The binder covers a mostly helical surface of a UrcA family protein from the Rhizobium/Agrobacterium group, where aromatic and aliphatic side chains lie among charged and polar ones. It is a minibinder of 85 residues.

Target sequence: MKTMVTIALGVSRLKLKPMMLPVVGFGVAFMAANAQADQLHFNLRLTVHDYARLVASSRACDTPLVPEGLKQSILDVIRMDANLDDEAIAKTMDAAVRKQRRGMPGCSRATIEVARANLNRDLTALKYSVDNQ

Starting binder sequence: MEKIIEEEGLKITFRLNEKGTVVAHIEADDDEEKKEITPTFYVRQLENGEIFFNAPKMPDEFLDIFSNHLDAIKEAIKELLEENQ

In silico complex, binder last:
């Protein structure tokens, strides 16, 4: 009996290059450091995604509801980690906005409200991950 | 022991493995394409008591659904952990 199918479509256009190679280690401290890096990269992926959703959905409504300086404030958090490439991430954020705008045929305030809430949650997690690496 | 979330045409099943790590299995209802993805979730409790997890192997095409249902996912994880205390 075959009941399972994937609905995943298309090739991902987001190239953040989060190469999460398996690291073979023997110590608990070594594994803990790898887990912190993995958490940072995942929270970064979520932040970029929800930022793009908020910006794209706000623009679809003809009335910008994006807080002033939001992109810059996100990049300021990213710059606290010397290993993150803030210039590359800024370009990825712009590309993600363009991708999501292609998928938004009309204005939905519900989409804006969800994106705003999700992004606020993501930023709290991202800042914590950067502060506790 | 499992917790299941069915949203947006996906069935996401969470369980604890023998190491106490949360693992997930994602299935779709579309018969034309079947994809089983089992991203490893690493549950981490932050100093403020919040439960954070990462899914570094989560495919990009599922990220939107995961983000939209993250609160429900966190609740399922909390219930799973409480049932195995």
């Amino acid at each position: 009996m075959k009941t399972m199918v994937t609905i995943a479509l298309g090739v991902s256009r987001l190239k953040l290059k989060p190469m999460m190679l398996p690291v073979v280690g023997f110590g608990v401290a070594f594994m803990a450091a790898n887990a912190q890096a993995d958490q940072l990269h995942f929270n970064l992926r979520l932040t970029v995604h929800d930022y793009a959703r908020l910006v794209a959905s706000s623009r679809a409504c003809d009335t910008p509801l994006v807080p002033e300086g939001l992109k810059q404030s996100i990049l300021d958090v990213i710059r606290m980690d010397a290993n993150l490439d803030d210039e590359a991430i800024a370009k990825t954020m712009d590309a993600a906005v363009r991708k999501q705008r292609r998928g938004m045929p009309g204005c939905s305030r519900a989409t804006i409200e969800v994106a705003r809430a999700n992004l606020n949650r993501d930023l709290t997690a991202l800042k914590y991950s950067v502060d506790n690496q | 022991m499992e917790k299941i979330i069915e949203e947006e045409g996906l069935k996401i099943t969470f369980r604890l493995n023998e190491k106490g790590t949360v693992v997930a299995h994602i299935e779709a209802d579309d018969d034309e394409e079947k994809k089983e993805i089992t991203p490893t979730f690493y549950v981490r409790q932050l100093e403020n008591g919040e439960i954070f997890f990462n899914a570094p192997k989560m495919p990009d095409e599922f990220l939107d659904i995961f983000s939209n249902h993250l609160d429900a996912i966190k609740e399922a994880i909390k219930e799973l952990l409480e049932e195995n205390q």

All structures and changes in binding described here are computational predictions, unconfirmed by measurement. Mutations always refer to the binder.

## Variant 1

After Asn54→Thr, the binder is predicted to match the starting design in affinity. This strand residue trades contact with target Asp38 for Gln39 and Phe42, while the pose shifts and binder Leu63 leaves target Arg45. Asn54 stays.

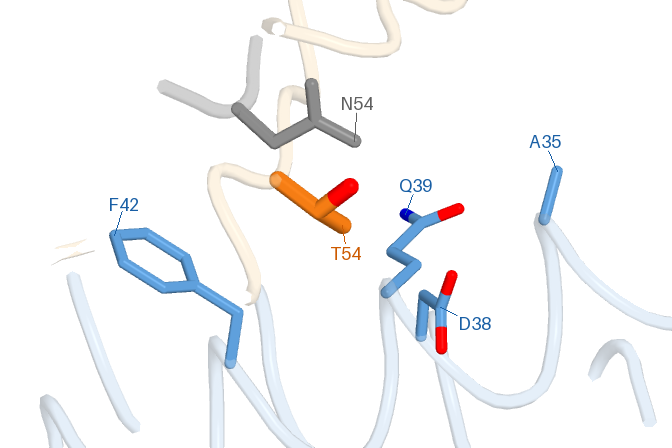
Asn54→Thr, with the old side chain gray, the new one orange and target Ala35, Asp38, Gln39 and Phe42 blue. Dashes in these pictures mark polar contacts in a single prediction; some don't hold up in repeat predictions, and the text doesn't count them.

## Variant 2

With Asp30→Asn introduced, predicted affinity holds steady. The binder docks differently, but neither side chain at this strand position makes lasting contact with the target, and Asp30 stays.

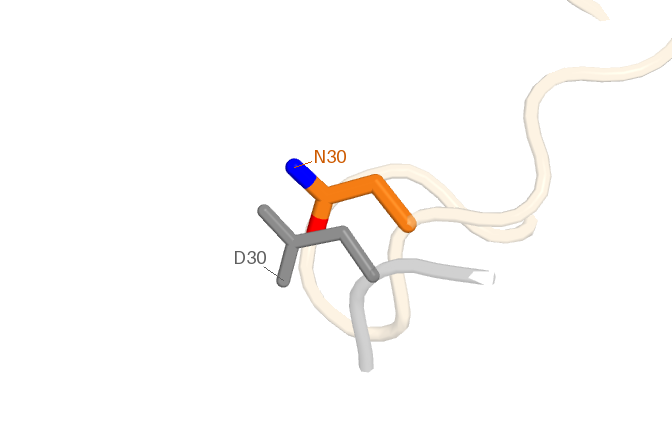
Asp30→Asn, with the old binder superposed on the new pose and no target residue nearby.

## Variant 3

Against the starting design, Asn68→Thr is computed to be equivalent and is not kept. Although the pose differs, both residues only graze target Val114 and Asn118 from the binder helix; a marginal contact with Arg53 disappears.

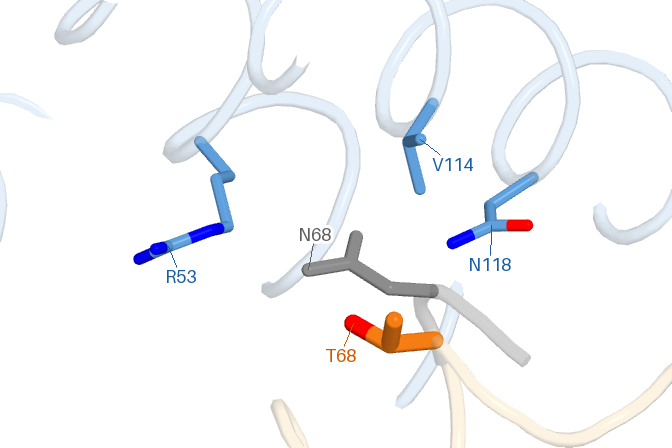
Asn68→Thr beside target Arg53, Val114 and Asn118.

## Variant 4

The modelled interaction of the Asp64→Gly variant gains strength over the starting design. Asp64, in the helix, hydrogen-bonds to target His49 and forms a salt bridge with Arg53, whereas glycine merely brushes His49. The binder adopts a different pose, suggesting that the side chain obstructs a more favorable fit. Gly64 is carried forward.

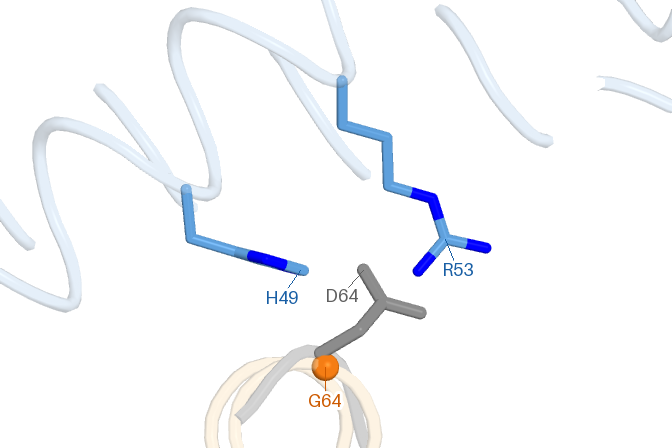
Asp64→Gly in the new pose, beside target His49 and Arg53.

## Variant 5

After Phe66→Asp, the binder shows a large predicted loss in affinity relative to the best design so far. Phe66, in the helix, rests against target Phe42; with aspartate, no reliable pose emerges. A charge is probably costly to bury against this aromatic ring.

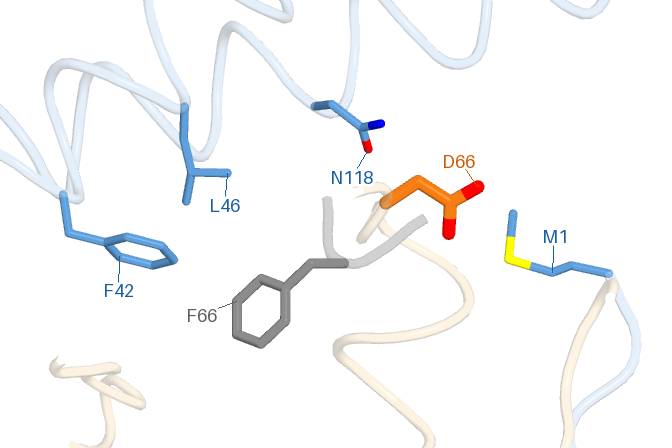
Phe66→Asp superposed on the earlier pose, with target Met1, Phe42, Leu46 and Asn118.

## Variant 6

With Glu2→Ser introduced, computed affinity is essentially unchanged. The pose shifts, but this loop position has no stable target contact in either form, and Glu2 stays.

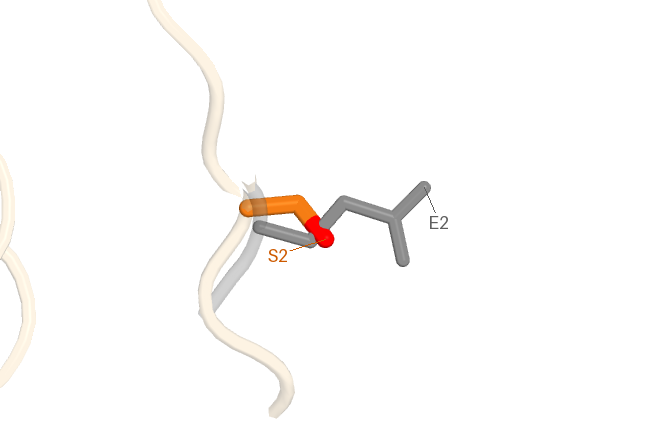
Glu2→Ser in the new pose, with no target residue nearby.

## Variant 7

Compared with the best design so far, Lys19→Arg is predicted to be equivalent and is not kept. Neither loop residue engages the target steadily. In the shifted pose, binder Asn68 gains a hydrogen bond to target Arg53 without evident benefit.

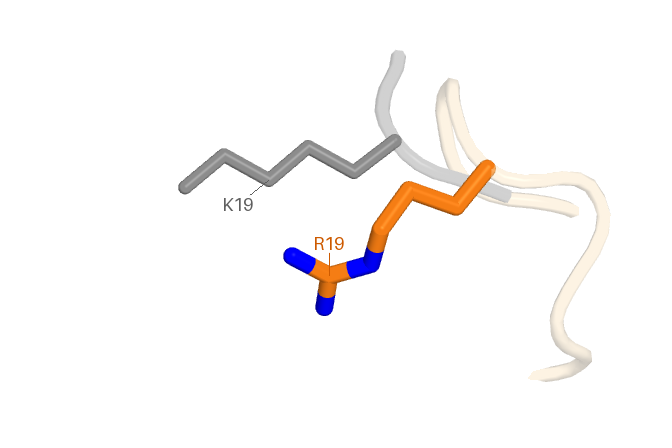
Lys19→Arg in the new pose, with no target residue nearby.

## Variant 8

The modelled interaction of the Asp60→Ala variant is far weaker than that of the best design so far. Alanine cannot form the salt bridge from this helix position to target Arg45, and the binder's placement becomes uncertain. The charge pair probably anchors the helix.

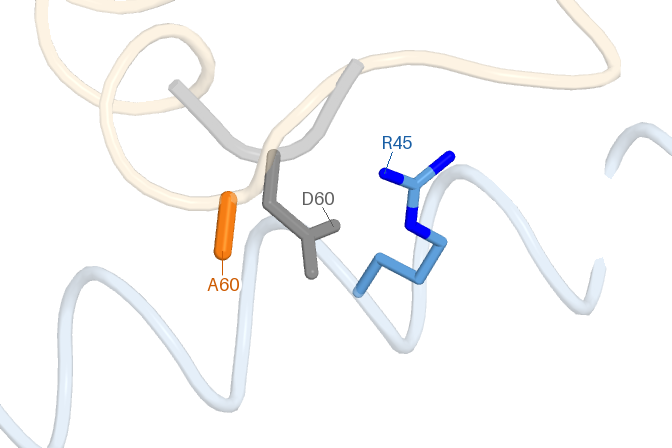
Asp60→Ala superposed on the earlier pose, with target Arg45.

## Variant 9

After Leu70→Lys, the binder is expected to lose affinity relative to the best design so far. This helix residue exchanges packing against target Arg121 for a salt bridge with Asp122. The pose shifts, and binder Ser67 loses its hydrogen bonds to target Arg121. The new charge pair apparently cannot compensate.

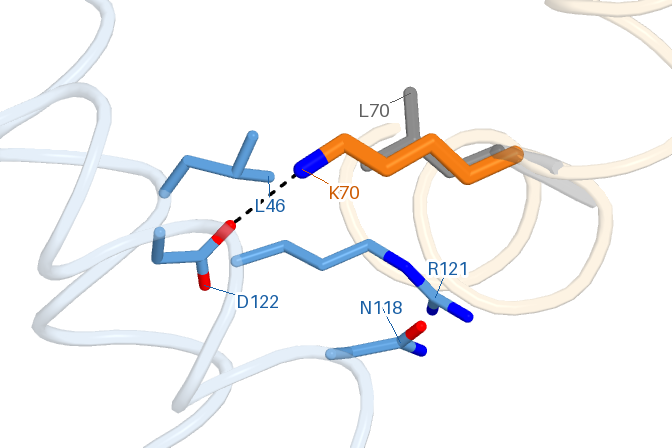
Leu70→Lys in the new pose, with target Leu46, Asn118, Arg121 and Asp122.

## Variant 10

With Asn68→Met introduced, predicted affinity falls sharply. In the best design so far, Asn68 hydrogen-bonds to target Asn118; methionine leaves the binder without a dependable pose. Since threonine is tolerated in the starting design, the position may need a small polar residue.

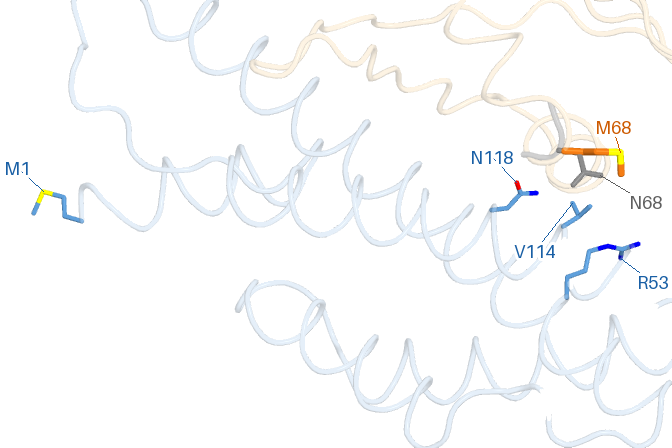
Asn68→Met with target Met1, Arg53, Val114 and Asn118.

## Variant 11

Against the best design so far, Phe66→Val is computed to be equivalent and is not kept. Valine scarcely reaches target Phe42, and the shifted pose separates binder Phe52 from target Tyr128. The contrast with aspartate suggests that nonpolar character matters more here than a ring.

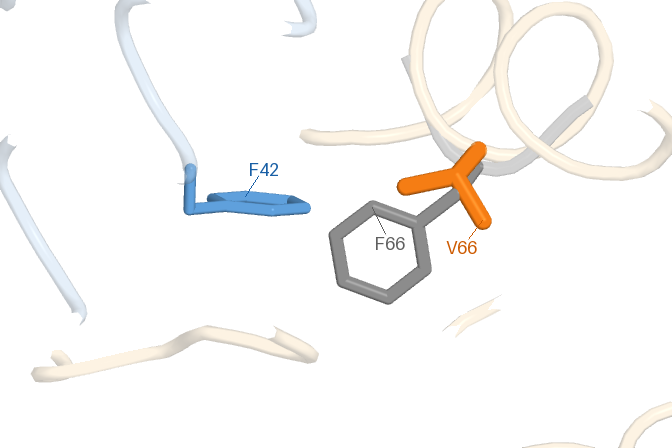
Phe66→Val in the new pose, beside target Phe42.

## Variant 12

The modelled interaction of the Gly64→Met variant loses strength against the best design so far. Where glycine just grazes target His49, methionine lies against Arg53, and the pose shifts. Both aspartate and methionine thus reach target Arg53 yet trail glycine, suggesting that bulk here is unfavorable.

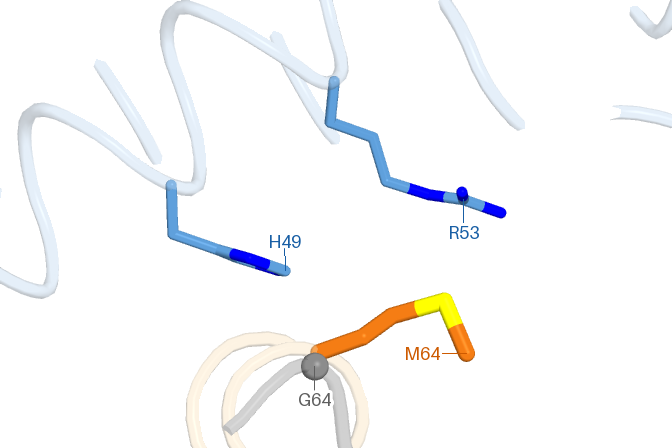
Gly64→Met in the new pose, beside target His49 and Arg53.

## Variant 13

After Glu8→Pro, the binder shows a predicted gain in affinity over the best design so far. The pose shifts, but neither loop residue has a steady target contact, so contacts do not explain the gain. Proline may stiffen the loop. Pro8 is carried forward with Gly64.

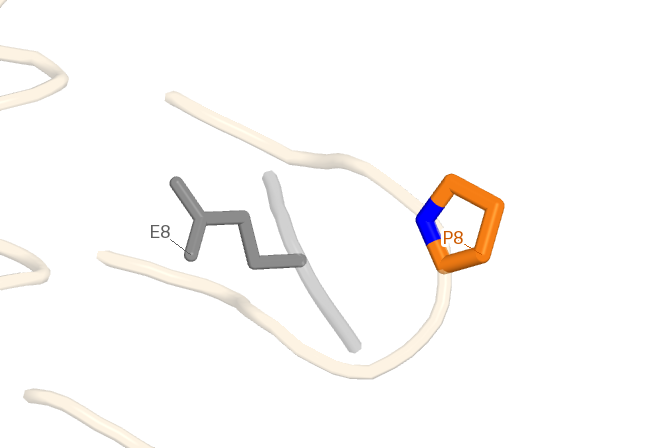
Glu8→Pro in the new pose, with no target residue nearby.

## Variant 14

With Ser67→Gly introduced, computed affinity falls steeply. From the helix, Ser67 hydrogen-bonds to target Asp50, Asn118 and Arg121, whereas glycine makes only a backbone hydrogen bond to Asn118. The shifted pose adds a backbone hydrogen bond between binder Phe53 and target Gln39, which apparently cannot replace the hydroxyl's network.

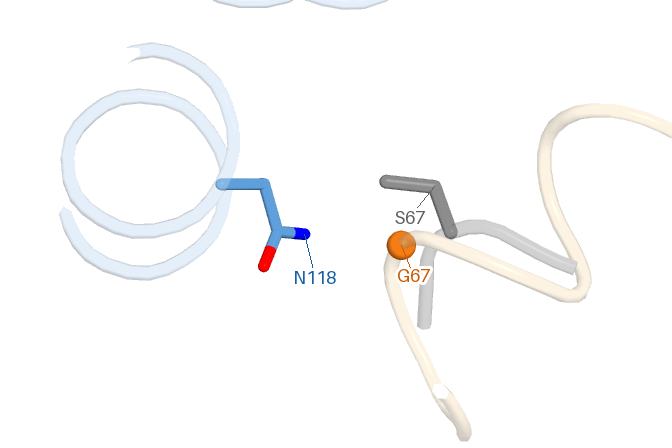
Ser67→Gly in the new pose, beside target Asn118.

## Variant 15

Compared with the best design so far, Leu63→Lys is predicted to be far worse. Leucine nestles against target Arg45 and His49 from the helix, while lysine yields no reliable pose. Lost nonpolar packing and repulsion from Arg45 are plausible causes.

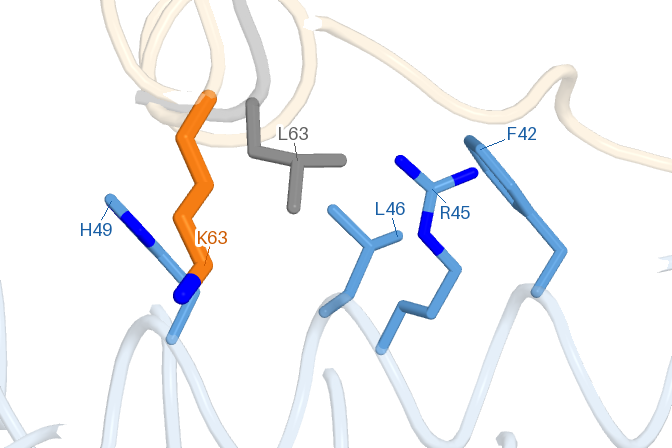
Leu63→Lys superposed on the earlier pose, with target Phe42, Arg45, Leu46 and His49.

## Variant 16

The modelled interaction of the Leu70→His variant gains strength over the best design so far. Unlike lysine, histidine preserves the packing against target Arg121, and it adds a hydrogen bond to that residue as binder Ser67 gives one up. In the shifted pose, binder Phe53 and Asn54 gain hydrogen bonds to target Gln39, and binder Pro56 a backbone hydrogen bond to target Arg45, so the benefit may be distributed. His70 is carried forward.

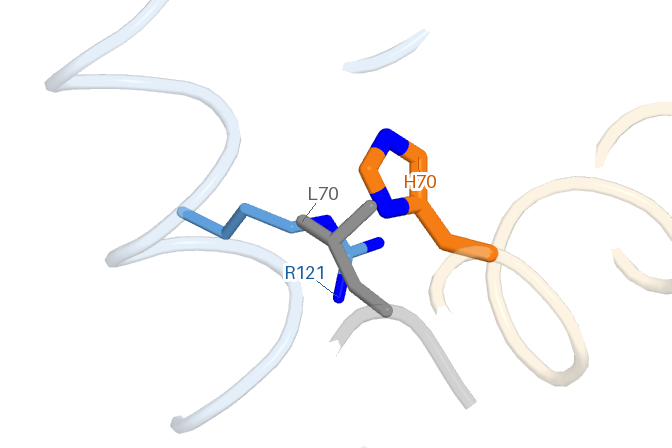
Leu70→His beside target Arg121.

## Variant 17

After Phe66→Ile, the binder is expected to gain affinity over the best design so far. Isoleucine keeps contact with target Phe42 but not target Leu46. Binder Phe53 replaces Leu63 against target Phe42, and binder Ser67 regains its hydrogen bond to target Arg121 as His70 loses its own. Isoleucine may make room for its neighbors while reaching further than valine, though valine was tried in an earlier design. Ile66 is carried forward.

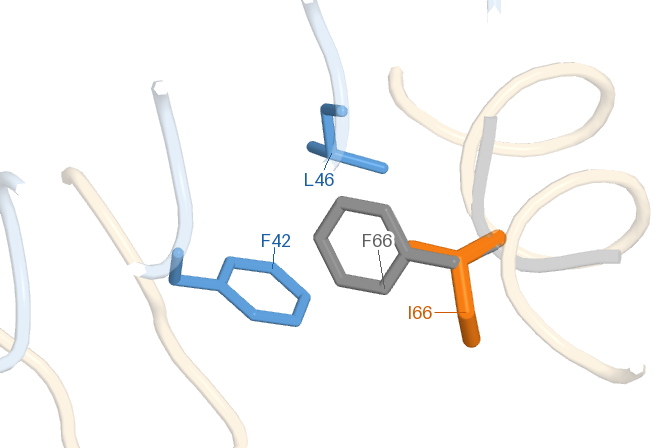
Phe66→Ile beside target Phe42 and Leu46.

## Variant 18

With Leu46→Ile introduced in a binder strand, predicted affinity holds steady. Both isomers lie against target Tyr128 despite a shift in pose, and the leucine stays.

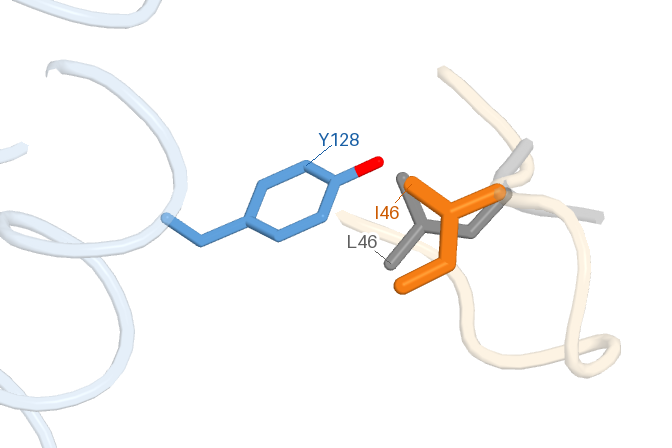
Binder Leu46→Ile beside target Tyr128.

## Final design and target preferences

The best design overall is Glu8→Pro/Asp64→Gly/Phe66→Ile/Leu70→His. It is predicted to bind far better than the starting design, with a confidently modelled interface.

Final binder sequence: MEKIIEEPGLKITFRLNEKGTVVAHIEADDDEEKKEITPTFYVRQLENGEIFFNAPKMPDEFLGIISNHHDAIKEAIKELLEENQ

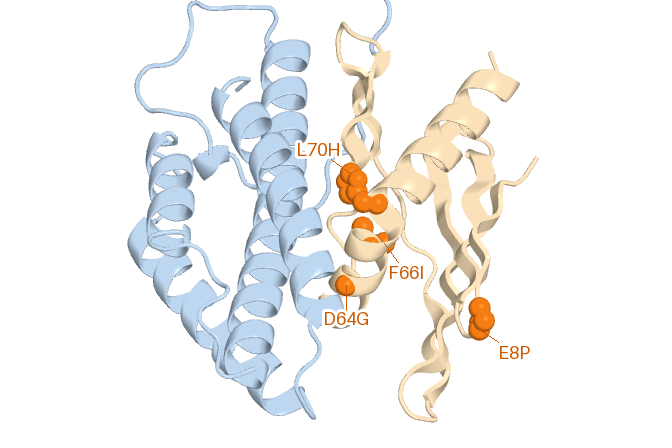
The final complex, with the target pale blue, the binder pale orange and the mutated side chains as orange spheres.

The predictions favor a binder helix with an acidic residue at 60 for target Arg45, a leucine-like residue at 63 against target Arg45, Leu46 and His49, and a small hydroxyl side chain at 67 for target Asp50, Asn118 and Arg121. They also favor glycine at 64, a nonpolar residue such as isoleucine at 66 against target Phe42, a small polar residue at 68 near target Asn118, and histidine at 70 against target Arg121.

Beside the helix, binder residues 52 to 56 cover target Gln39 and Phe42, and binder Leu46 and Phe52 meet target Tyr128, although these positions are little tested. Away from the interface, only proline at 8 brings a predicted gain.

The predictions disfavor lysine at 63 or 70, aspartate at 66, methionine at 68, and removal of the polar groups at 60 or 67. They also disfavor aspartate or methionine at 64, where the smallest residue does best despite making the least contact.